# Mutating a minibinder against an HPt domain-containing protein

The target is an HPt domain-containing protein from Micrococcaceae.

Target sequence: MVNATAPLVCIETLLELEESLGGERHLTRSFVSQYIEMWPQRFDRIYTAIVSGNNADALDSALSLRSSALMVGAAQLGELTNDLIQLLDCRSHPEATRKMASLLSCGNQTVGHLRTLCLCLDKP

Starting binder: SREERERREVAAIQEVLQFFFDRMRPMPKEYRAELARRLLAVAIRIAGGLSPRMVRALRESVEGFVQ

Predicted complex (target, then binder):
Amino acid sequence: MVNATAPLVCIETLLELEESLGGERHLTRSFVSQYIEMWPQRFDRIYTAIVSGNNADALDSALSLRSSALMVGAAQLGELTNDLIQLLDCRSHPEATRKMASLLSCGNQTVGHLRTLCLCLDKP
Amino acid sequence: SREERERREVAAIQEVLQFFFDRMRPMPKEYRAELARRLLAVAIRIAGGLSPRMVRALRESVEGFVQ
Repeated sequence: MVNATAPLVCIETLLELEESLGGERHLTRSFVSQYIEMWPQRFDRIYTAIVSGNNADALDSALSLRSSALMVGAAQLGELTNDLIQLLDCRSHPEATRKMASLLSCGNQTVGHLRTLCLCLDKP
Repeated sequence: SREERERREVAAIQEVLQFFFDRMRPMPKEYRAELARRLLAVAIRIAGGLSPRMVRALRESVEGFVQ
């Protein structure tokens, strides 16, 4: 990913997703809306697993978050989640816990950006 | 283990694909099959570095959906 000025959400990836969904804008908006609604639960699952020492669940939830983030173009969130996954692979839970504030901030900003982009998809 | 890690990554991708598949269910069967194959290709590309075993498992999930 380009680090200098890359947006929280890559619009080209969202357009690719829309194309993969047959150009169905309504279907794309439904998926993105569902993603937005699930974000707090996805974060809570990761956080709870890490602080409880459940490495297996932490990995499962982080892998799920990374995959969905990349599919909707959340490039920054995907990168942060990948960093987290590497720490979990090494069972570095104190370091993983320290990453959670940044993950939360990035995810919240991502959701806000996705919400705005969904409203703007009506523009010519 | 590496095999367990691969299973976890496949399961995570299957979860994302299942989310899309649930929303495609009202569509005509042939159209769903085409979209499912396109989404699979995107998921494989985005994940990157999937072993042949992992790709096969994901294809089997898609075939089950498009039945």

All structures and binding outcomes here come from prediction rather than measurement.

## Trial 1: L35P and R38H

Introduced into the starting design, L35P and R38H produce a predicted loss in binding. Binder Pro35 still touches target Leu21, but proline may strain helix 2. Binder His38 lacks the arginine's hydrogen bond to the backbone of target Glu19, and binder Arg45 loses its salt bridge to target Glu16. Either mutation could be responsible, and neither is kept.

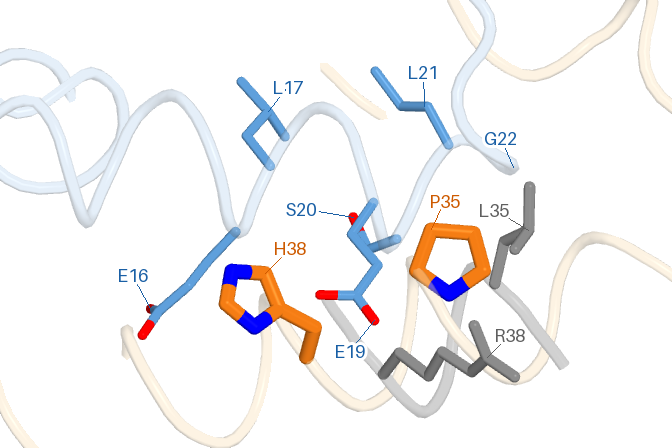
R38H and L35P near target Glu16, Glu19, Ser20 and Leu21, with old side chains gray, new ones orange and target residues blue. Throughout, dashed lines are the polar contacts of just the one model drawn; the text counts only contacts that most of the models share.

## Trial 2: V62A and G64R

In the V62A/G64R variant, predicted recognition of the target is about equal to that of the starting design. Both positions lie in binder helix 3 and make no lasting target contact before or after, which probably explains the tolerance. The starting design stays.

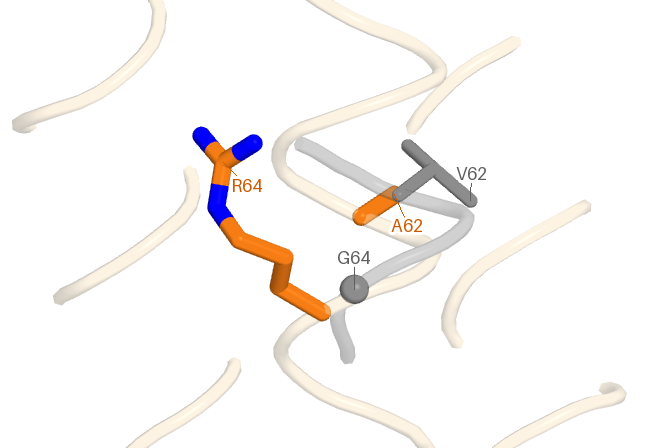
V62A and G64R, with no target residue close enough to draw.

## Trial 3: I13S and R38S

With I13S and R38S, the modelled association is about as strong as before. In helix 1, binder Ile13 only grazes target Ser67, whereas Ser13 hydrogen-bonds to it. Binder Ser38 hydrogen-bonds to target Ser20. The binder shifts, its Glu15 gaining a salt bridge to target Arg42 while its Arg45 loses the one to target Glu16. These exchanges may cancel, and the pair is not retained.

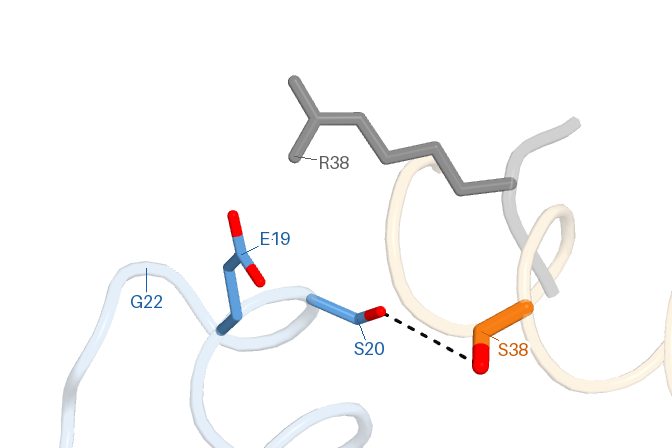
R38S beside target Glu19, Ser20 and Gly22.

## Trial 4: R5E and A12L

R5E and A12L, both in helix 1, are predicted to make the design bind far worse. The variant cannot be placed reliably, so only the old contacts offer clues. Binder Arg5 pairs with target Asp89, which glutamate would be expected to repel. Binder Ala12 sits against target Leu63 and Ser64, where leucine may not fit. Both mutations are dropped.

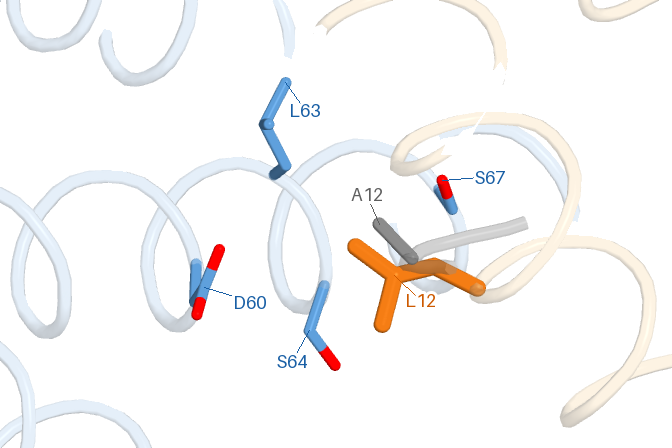
A12L with target Asp60, Leu63, Ser64 and Ser67.

## Trial 5: R32S and V42L

With R32S and V42L, predicted binding goes up sharply. In binder helix 2, Val42 rests on target Met71, whereas the longer Leu42 reaches target Leu17. Binder position 32 has no stable contact in either form. Better filling of a hydrophobic patch is a plausible cause, although V42L is not tested alone. This variant becomes the best design so far.

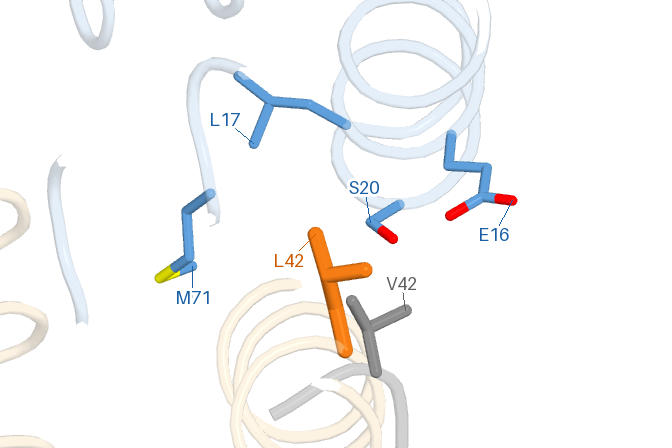
V42L among target Glu16, Leu17, Ser20 and Met71.

## Trial 6: A12T and R38S

Introduced into the best design so far, A12T and R38S produce a large loss in computed binding. Binder Thr12 keeps alanine's contact with target Ser64 but loses target Leu63, and binder Ser38 lacks the hydrogen bond to target Glu19. Since R38S is tolerated in trial 3, albeit in another background, suspicion falls on the bulkier, branched threonine. Neither is kept.

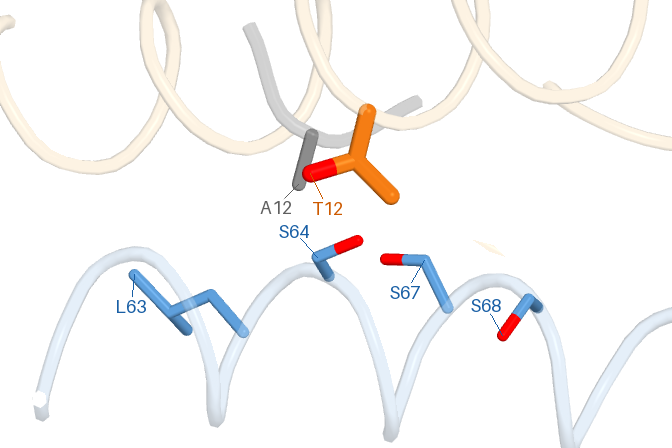
A12T facing target Leu63, Ser64, Ser67 and Ser68.

## Trial 7: R8W and R45H

In the R8W/R45H variant, predicted recognition is far poorer than in the best design so far. In helix 1, binder Arg8 forms a salt bridge with target Asp60 and a hydrogen bond to the backbone of target Ala56, while Trp8 merely leans on target Leu63. Binder His45 gives up the bridge to target Glu16. Losing both charge pairs probably outweighs the new packing, and the variant is discarded.

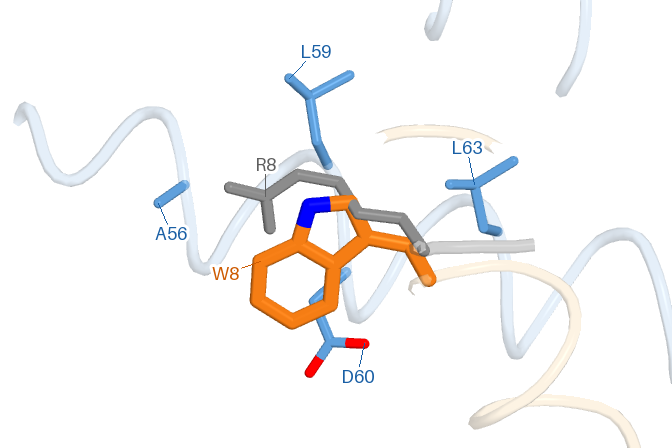
R8W near target Ala56, Leu59, Asp60 and Leu63.

## Trial 8: E30A and L39V

With E30A and L39V, the modelled association is stronger than in the best design so far. In binder helix 2, position 30 makes no persistent contact either way, and Val39 touches target Leu21 as Leu39 does. These contacts do not explain the gain, but a subtle resettling might: binder Arg5, Glu9 and Val16 now rest against target Asp89, Leu63 and Phe31, respectively, while some packing with target Leu59 and Ser64 disappears. Both mutations are carried forward.

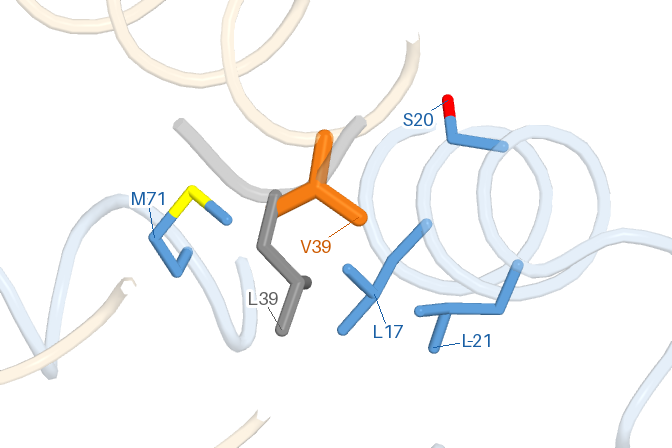
L39V with target Leu17, Ser20, Leu21 and Met71.

## Trial 9: E34H and V66A

E34H and V66A are predicted to make the design bind worse. Neither binder position, in helices 2 and 3 respectively, holds a target contact before or after. The packing changes of trial 8 reverse, but nothing at the mutated sites explains why. The pair is set aside.

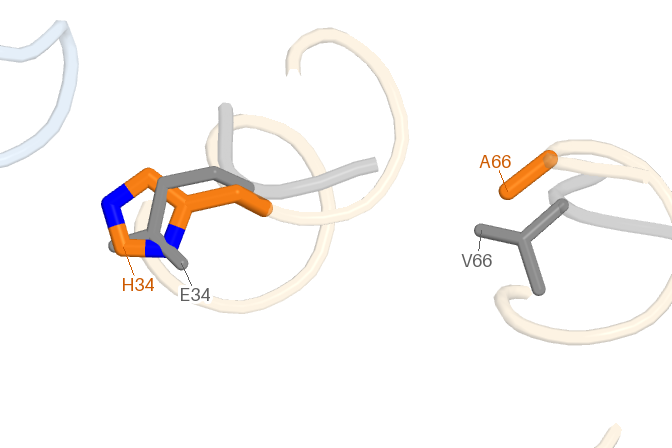
E34H and V66A, with the old binder laid onto the new pose and no target residue near enough to draw.

## Trial 10: E9R and R45L

With E9R and R45L, computed binding goes down steeply. In helix 1, binder Arg9 still touches target Leu63 but forfeits the glutamate's salt bridge to target Arg66. Binder Leu45, being uncharged, cannot bridge to target Glu16. The cost may come from either lost pairing or both, and neither mutation is adopted.

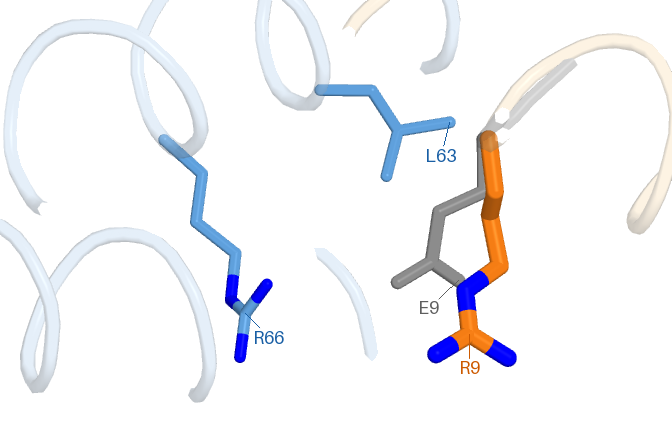
E9R beside target Leu63 and Arg66.

## Trial 11: A12W and V16E

Introduced into the best design so far, A12W and V16E produce a large predicted loss in binding. No dependable model of the complex emerges. Tryptophan probably crowds the spot where binder Ala12 meets target Leu63. One helical turn along, binder Val16 lies against target Phe31, Ser67 and Met71, a largely nonpolar setting where burying a charge should be costly. Both mutations are rejected.

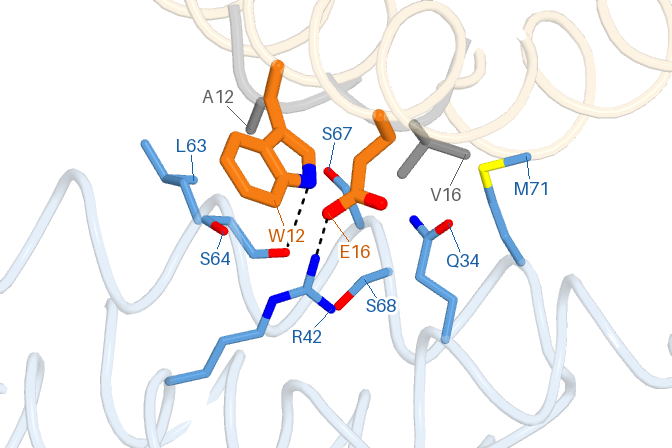
A12W and V16E with target Leu63, Ser64, Ser67 and Met71.

## Trial 12: R5K and E15L

In the R5K/E15L variant, modelled recognition is much poorer than in the best design so far. Binder Lys5 preserves the salt bridge to target Asp89 but loses arginine's packing against target Leu63. Further along helix 1, binder Leu15 cannot make the glutamate's hydrogen bond to target Ser64. Either loss may matter, and the pair is dropped.

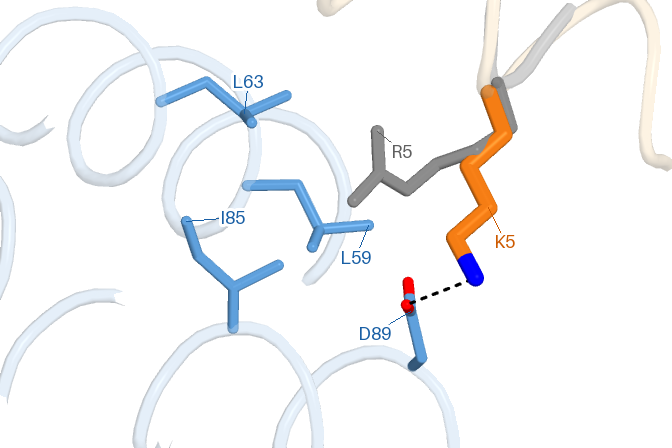
R5K near target Leu59, Leu63, Ile85 and Asp89.

## Trial 13: F19Y and I46L

With F19Y and I46L, the predicted association is about as strong as in the best design so far. In helix 1, binder Tyr19 stays on target Gln34 and trades target Ser30 and Phe31 for Met38. In helix 2, binder Leu46 keeps target Leu70 and adds target Met71. These similar side chains appear to redistribute packing without improving it, and they are not carried forward.

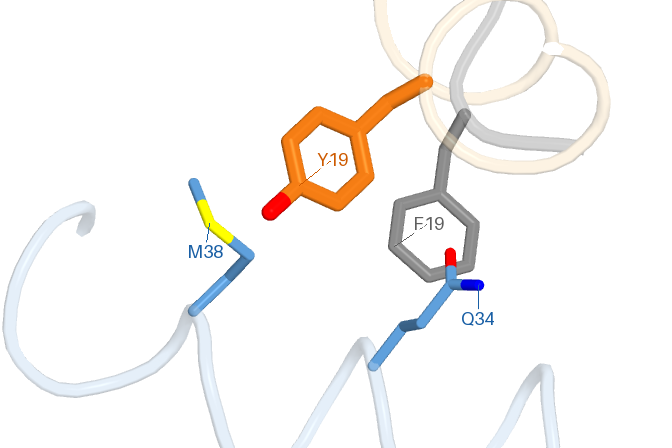
F19Y by target Gln34 and Met38, with the old binder laid onto the new pose.

## Trial 14: R8K and E9K

R8K and E9K make no appreciable difference to predicted binding. Binder Lys8 maintains the salt bridge to target Asp60, suggesting that either positive side chain serves. Binder Lys9 replaces the bridge to target Arg66 with a nearby like charge. That this is tolerated points toward R45L in trial 10, though it does not prove it. The best design so far is unchanged.

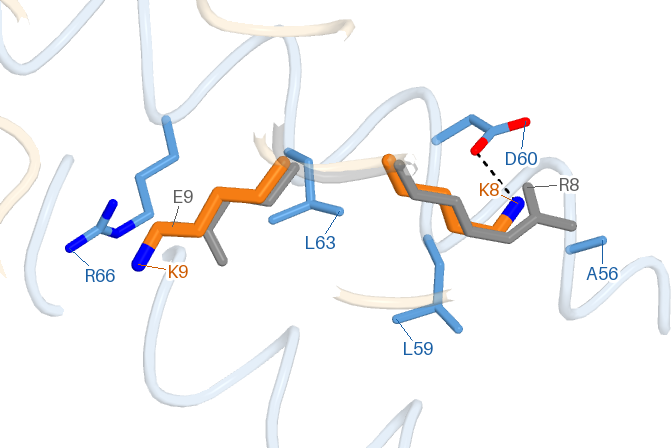
R8K and E9K with target Ala56, Asp60, Leu63 and Arg66.

## Trial 15: E15P and R38Q

With E15P and R38Q, predicted binding goes down. Binder Gln38 touches target Ser20 as arginine does. Binder Pro15 loses the hydrogen bond to target Ser64 and may distort helix 1, where binder Arg5 and Glu9 also lose contacts. The proline seems the likelier cause, and neither mutation is kept.

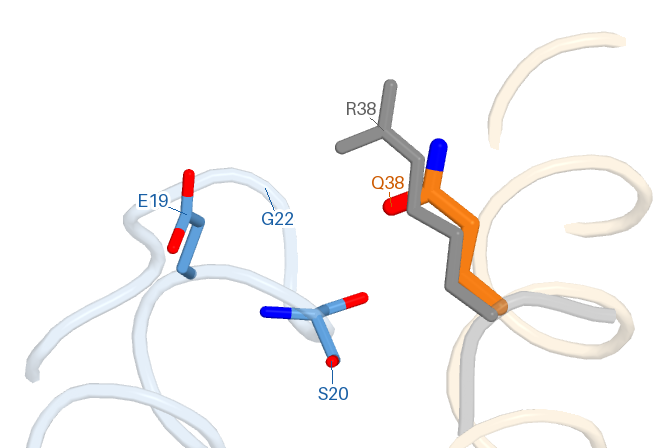
R38Q beside target Glu19, Ser20 and Gly22.

## Trial 16: E15N and M24S

Introduced into the best design so far, E15N and M24S produce a large loss in computed binding. Binder Asn15, shorter than glutamate and neutral, only brushes target Ser64 and Arg42. Binder position 24, in helix 1, swaps a marginal contact with target Leu27 for one with target Gln34. The missing hydrogen bond to target Ser64 is again a plausible cause, and the pair is discarded.

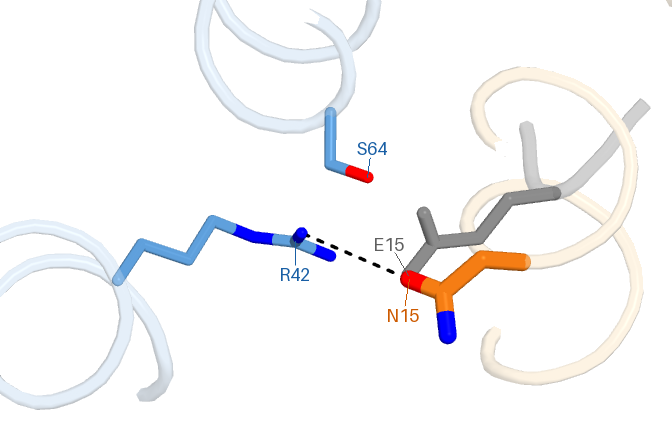
E15N near target Arg42 and Ser64.

## What this target wants from a binder

The best design overall comes from trial 8. It carries E30A, R32S, L39V and V42L, has a confidently modelled interface and is predicted to bind far better than the start.

Final binder: SREERERREVAAIQEVLQFFFDRMRPMPKAYSAELARRVLALAIRIAGGLSPRMVRALRESVEGFVQ

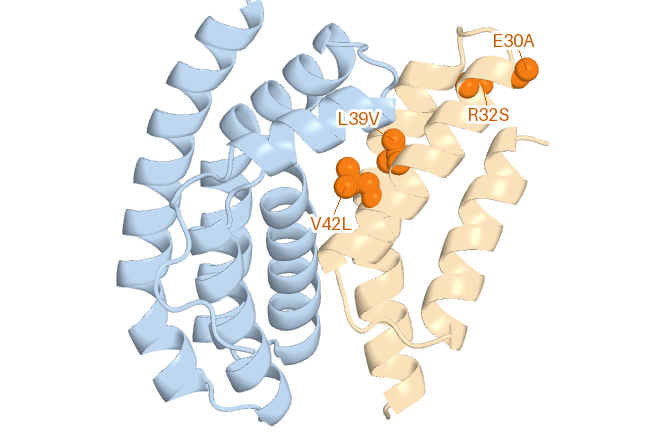
The final complex, with the target pale blue, the binder pale orange and side chains that differ from the start as orange spheres.

The predictions favor a hydrophobic face on binder helices 1 and 2. Binder Val16, Phe19 and Phe20 gather around target Phe31, while binder Leu35, Val39, Leu42 and Ile46 cover target Leu17, Leu21, Leu70 and Met71. Binder Tyr19 and Leu46 are tolerated together. Binder position 12 appears to need a small side chain such as alanine.

Around this face, the predictions favor binder Arg5 opposite target Asp89, arginine or lysine at binder position 8 opposite target Asp60, and binder Glu15 reaching target Ser64. Binder Arg45 also seems worth keeping, although its bridge to target Glu16 is lost without net cost in one shifted pose. Binder positions 9 and 38 look less strict.

Because the mutations come in pairs, these assignments remain inferences. On the binder, the predictions argue against bulk at position 12, charge at 16, prolines within the contacting helices, loss of positive charge at 8, and replacement of Arg5, Glu15 or Arg45.